# Varying a minibinder against precorrin-6x reductase

The target was precorrin-6x reductase from Rhodobacterales, or possibly one domain of it.

Target sequence: MILLLAGTTQARNLADHLGEAGIKAIVRMPEEAEPLEGVIAVEEVTAVIDASPACSDLTAESFALCEARGLPYLRFERAALRSRPGDMWQASDAEALATLIPEGARVTCSEPRLHDRITEGLPGRELYVLAGEVLSDQPTDWLVVFGTESHRELLEAARERSIHVAFLSCPPPPGATRREHLLDALEWAESHAMASGDLM

Starting binder, 84 residues: SLMQRFRLAARLLAIAIKRGEPEEIEEEQEEFIQSAEENGELEEAKGIEEEVVEEIAEEEADDEELGEALRAVMLDLLRKVRAR

The target site included a helix bearing H17, E20 and A21, another bearing L182, L183, D184, L186, E187 and E190, and the loop residues R78, E180 and H181. The binder faced this mix of leucines and largely acidic polar groups with its helices 1 and 2.

All structures and binding outcomes here were computed, not measured. Each design was made from, and compared with, the best one so far, called the reference.

## Design 1: Q4R+E28L+E38D

For binding to the target, Q4R+E28L+E38D was predicted to be beneficial. On binder helix 1, Q4 had only grazed target E190, whereas the positively charged R4 formed a salt bridge with it and a hydrogen bond to target S191. On helix 2, E28 had brushed target L182, and L28 made no lasting contact. The shorter D38, like E38, hydrogen-bonded to target H181 while lying near the like-charged E180.

Elsewhere, binder E31 gained a hydrogen bond to the backbone of target L182, and binder N39 to target D184. No single change could be credited, and all three entered the new reference.

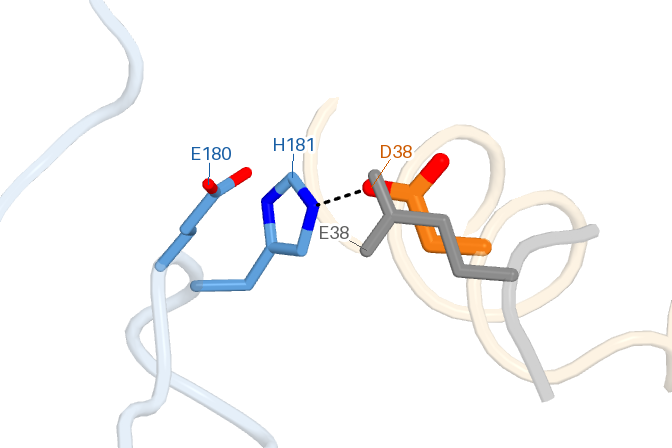
Binder change E38D beside target E180 and H181, with the old side chain gray, the new one orange and target residues blue. Here and below, any dashes link polar atoms that lie close in one sampled model; some don't hold up in repeat predictions, and the text doesn't count them.

## Design 2: L8T+L12K+R19K

The L8T+L12K+R19K variant, built from the reference, was predicted to be by far the weaker binder. On helix 1, L8 had rested against target E187, and L12 against target H17, L183 and L186, while R19 had no stable partner. The variant could not be placed reliably on the target. Putting polar and charged groups against the target's leucines was a plausible cause.

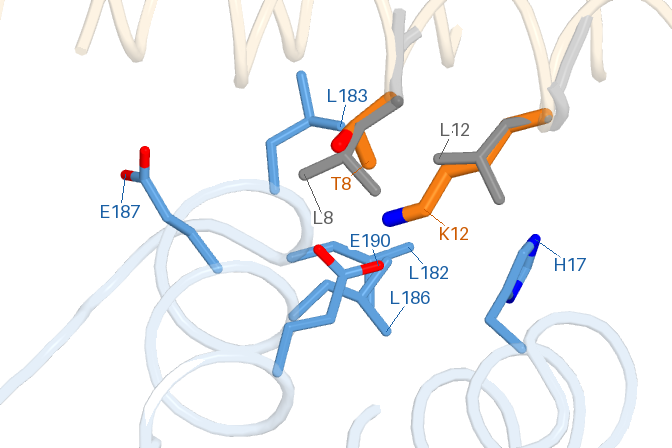
L12K and L8T laid onto the reference pose, near target H17, L183, L186 and E187.

## Design 3: E31D+S35E+D38E

The E31D+S35E+D38E variant showed greatly reduced predicted binding. All three original helix 2 residues had touched target H181. Binder E31 had also hydrogen-bonded to the backbone of target L182, and binder S35 to target D184. No dependable complex emerged. The shorter D31 may have fallen out of reach, or E35 may have been repelled by the target's aspartate.

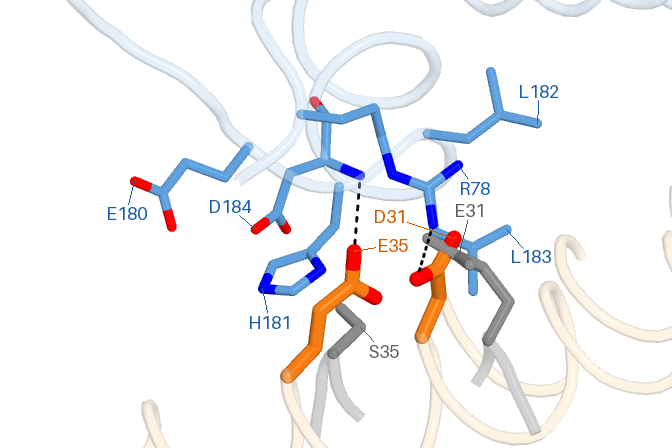
E31D and S35E near target R78, H181, L182 and D184.

## Design 4: R19S+Q34E+D38E

With R19S+Q34E+D38E, the binder was expected to hold the target more loosely. Binder position 19 remained unengaged, E34 packed against target H181 where Q34 had only skimmed it, and E38 kept the contacts of D38. Binder R5 gained packing on target L183, but binder L12 lost it, and the hydrogen bonds from R4 to target S191 and from N39 to target D184 disappeared. Added negative charge near an acidic surface may have shifted the fit.

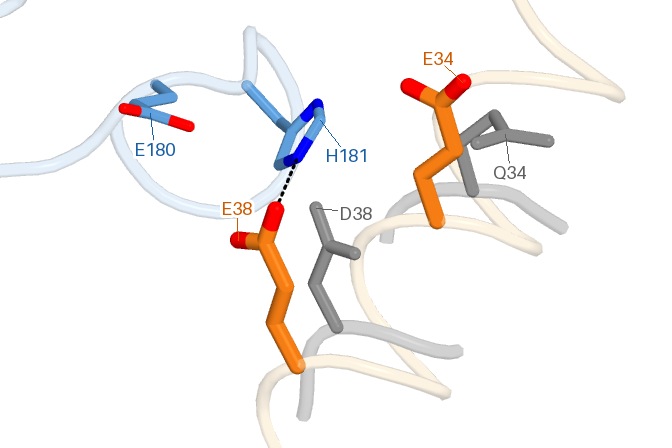
D38E and Q34E beside target E180 and H181.

## Design 5: R19S+Q34E+S35E

R19S+Q34E+S35E was strongly detrimental to computed binding. The binder's placement became uncertain, so no new contacts could be read. This design shared R19S and Q34E with the milder design 4, which cast suspicion on S35E. It replaced a small hydrogen-bond donor to target D184 with a larger group carrying that residue's own charge.

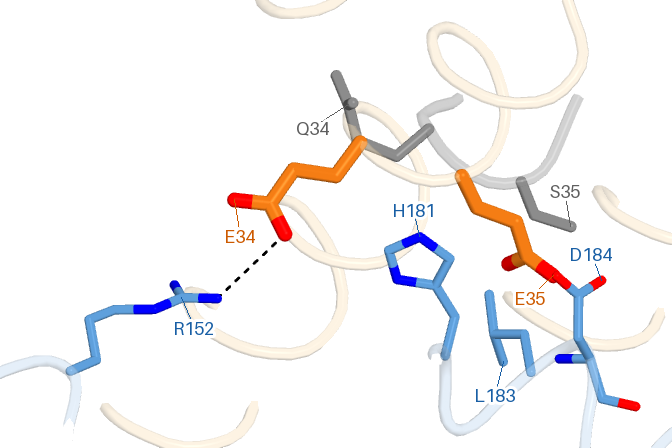
S35E and Q34E near target R152, H181, L183 and D184.

## Design 6: F32L

Built from the reference, the F32L variant was modelled as the stronger binder. Phenylalanine and leucine at this helix 2 position both packed against target L183, and binder R5 now did so too. The smaller aliphatic side chain may have let the helices settle more comfortably around that leucine while keeping the contact hydrophobic. F32L was carried forward into the new reference.

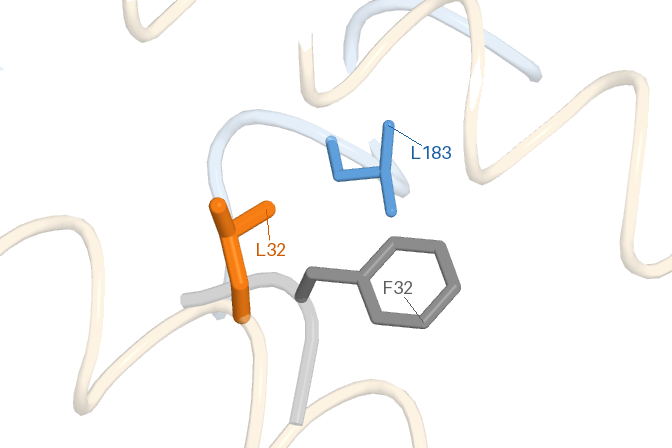
F32L beside target L183.

## Design 7: R19K+E24H+S35Y

The R19K+E24H+S35Y variant showed a steep fall in predicted binding. In the current reference, binder R19 formed a salt bridge with target D16 and a hydrogen bond to target N13, near the like-charged target R12. Binder E24 had no consistent contact, and S35 still met target H181 and D184. The variant gave no trustworthy arrangement, perhaps because lysine could not reproduce the arginine's bonds or because tyrosine was too bulky.

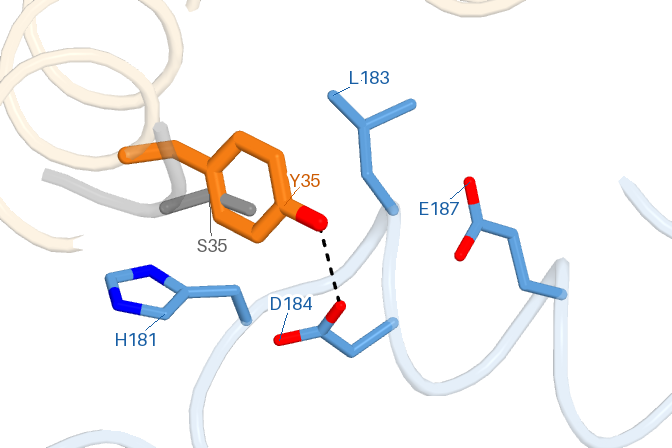
S35Y near target H181, L183, D184 and E187.

## Design 8: S35K

With S35K alone, the binder was predicted to bind far more loosely. Lysine might have seemed a natural partner for target D184, yet no well-defined complex resulted. Serine had tucked against target H181 while bonding to that aspartate, so a close fit probably mattered more here than opposite charge.

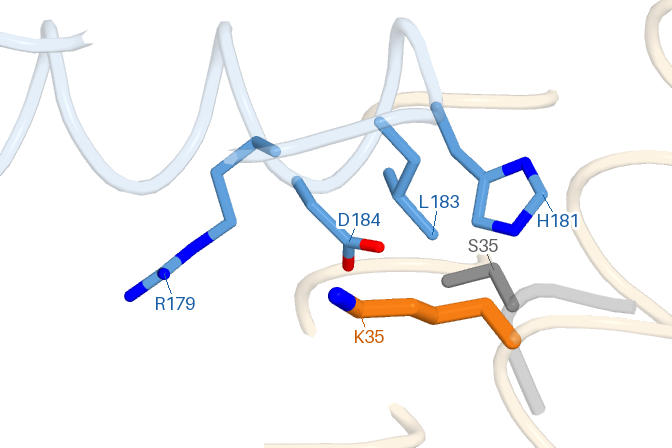
S35K laid onto the reference pose, near target R179, H181, L183 and D184.

## Design 9: L8I

For predicted binding, L8I was roughly neutral. Isoleucine kept the leucine's packing against target L183, L186 and E187 and also reached E190, while binder R4 gained a hydrogen bond to the backbone of target E187. The position apparently accepted either hydrophobic shape, but the added contacts brought no clear advantage, and the reference kept L8.

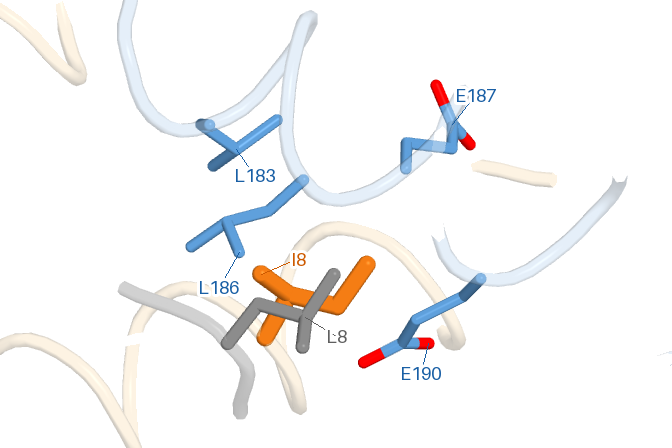
L8I against target L183, L186, E187 and E190.

## Design 10: S35Y

The S35Y variant, made from the same reference, was computed to be much the weaker binder. It had no reliable placement, so this change was damaging even without its companions from design 7. Tyrosine retained a hydroxyl, but its large ring presumably could not fit where serine had met target H181 and D184.

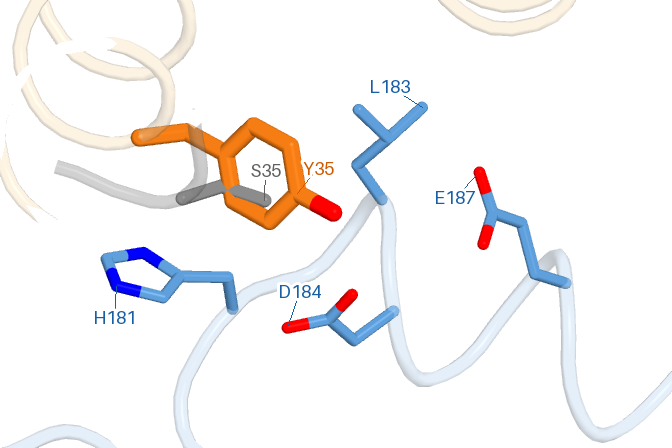
S35Y with target H181, L183, D184 and E187.

## Design 11: L12A

The L12A variant showed sharply reduced binding in the predictions. Binder L12 had spanned the site's helices, touching target H17, L182 and L183. Alanine still touched target H17 and made a backbone hydrogen bond to it, but no longer reached the leucines. New packing of binder I15 against target D16 apparently could not make up for that lost hydrophobic contact.

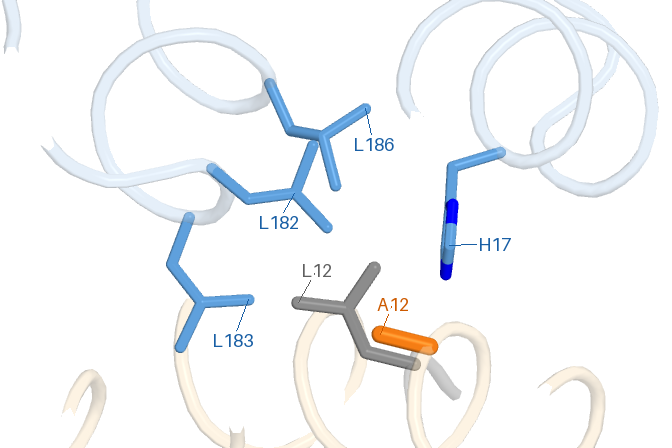
L12A near target H17, L182, L183 and L186.

## Design 12: A14E+I15K+D38E

Carrying A14E+I15K+D38E, the binder was expected to bind less tightly. Binder position 14 had no regular partner before or after. I15 had lain against target H17 and E20, whereas K15 packed against target D16 and H17 and formed salt bridges with D16 and E20. Binder E38 kept its bond to target H181 but now approached D184 as well as E180. That repulsion, the added acid at 14 or the loss of isoleucine may have outweighed the salt bridges.

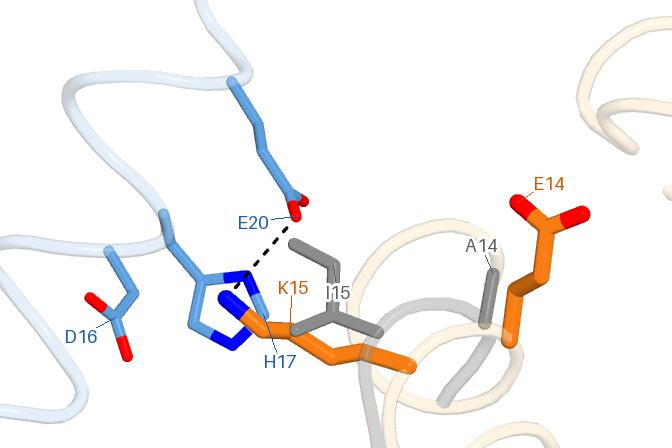
I15K and A14E with target D16, H17 and E20.

## Design 13: R4P+E31R+D38P

R4P+E31R+D38P was predicted to be highly detrimental to binding. Binder R4 had paired with target E190, E31 had met target H181 and the L182 backbone, and D38 had bonded to target H181. No credible binding mode remained. Proline lacks the backbone hydrogen that helices use for bonding, so distorted helices, the charge reversal at 31, or both could have been responsible.

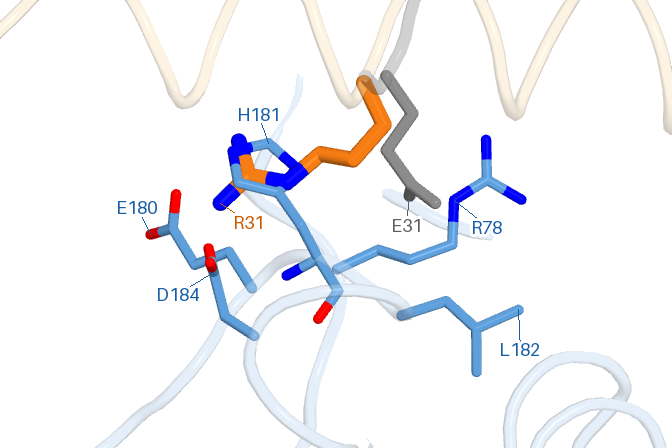
E31R laid onto the reference pose, near target R78, E180, H181 and L182.

## Design 14: L8H+L12T+R19N

Derived from the reference, L8H+L12T+R19N was a far weaker predicted binder. Binder L8 and L12 had together covered target L182, L183 and L186, and R19 had paired with target D16. As in design 2, polar replacements at these positions left the complex unresolved, consistent with a need for hydrophobic cover over the target's leucines.

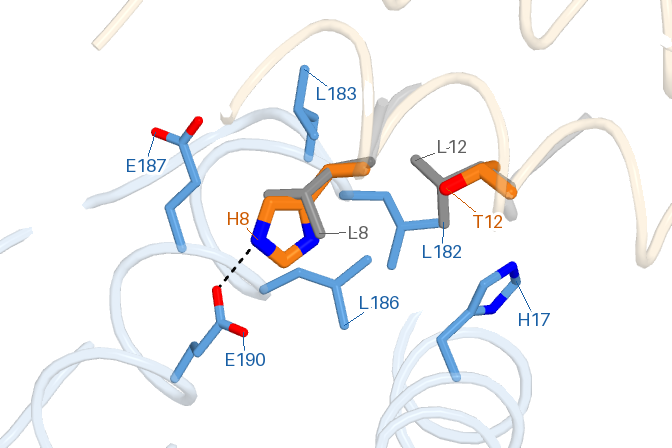
L8H and L12T near target H17, L182, L183, L186 and E187.

## Design 15: L8I+G47E+A72P

The L8I+G47E+A72P variant showed reduced modelled binding. Binder I8 packed as it had in design 9, and neither position 47 in helix 3 nor position 72 in helix 5 engaged the target before or after. The contacts did not explain the loss. Since L8I alone had been neutral, the other changes may have disturbed the binder's fold, particularly the helical proline.

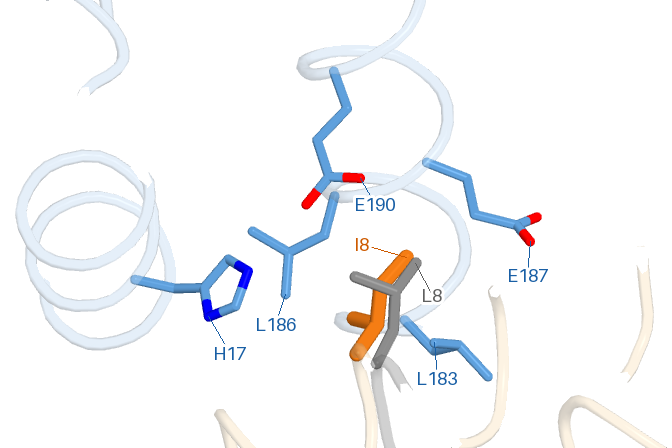
L8I with target H17, L183, L186, E187 and E190.

## Design 16: R4Q+L8I+A16K

With R4Q+L8I+A16K, the binder was predicted to bind far more tightly. Binder Q4 traded the salt bridge with target E190 for a hydrogen bond and packed against target E187, while I8 again extended to target E190. Binder A16 had lacked a partner, but the long, positive K16 hydrogen-bonded to target H17 and formed a salt bridge with target E20.

Binder S1, R5 and A9 gained contacts with target E187, D184 and L183, respectively. Meanwhile, binder L12 left target L182 and L183, and I15 left target H17, suggesting that helix 1 had shifted. K16 offered an attractive explanation, but neither A16K nor R4Q was tested alone. All three changes were kept.

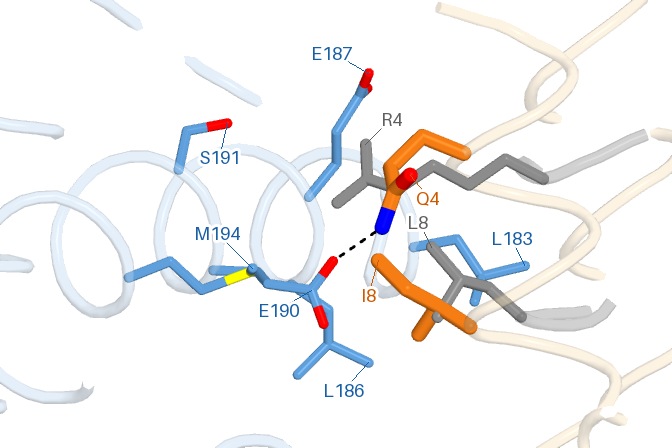
L8I and R4Q near target L183, L186, E187, E190 and S191.

## What this target wanted from a binder

Design 16 was the best overall, with far better predicted binding than the start, from which it differed by L8I+A16K+E28L+F32L+E38D.

Final sequence: SLMQRFRIAARLLAIKIKRGEPEEIEELQEELIQSAEDNGELEEAKGIEEEVVEEIAEEEADDEELGEALRAVMLDLLRKVRAR

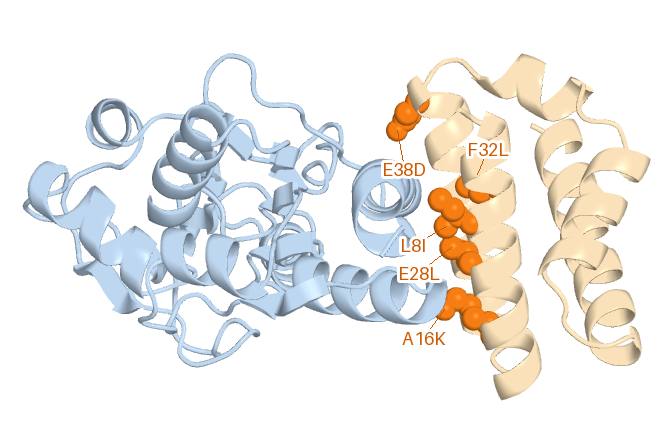
The whole final complex, with the target pale blue, the binder pale orange and side chains that differ from the start as orange spheres.

The predictions favored a hydrophobic center around target L183, supplied in the final binder by I8, A9, L28 and L32. Position 8 accepted leucine or isoleucine, and position 32 preferred leucine to phenylalanine. Position 12 did much better with leucine than alanine, although its final partners were target H17, E20 and A21.

Around that center, the favored design met the target's acids with positive or hydrogen-bonding side chains: R5 at target D184 and E187, Q4 and R11 at target E190, and K16 and R19 at target E20. On helix 2, it kept the small S35 against target H181 and D184, with E31 paired to target R78, D38 bonded to target H181 and N39 to target D184.

The predictions argued most directly against large side chains at binder position 35 and against trimming L12. Polar residues at 8 and 12, replacements for E31, glutamate at 38 and prolines within helices also fared poorly, though only in combination with other changes.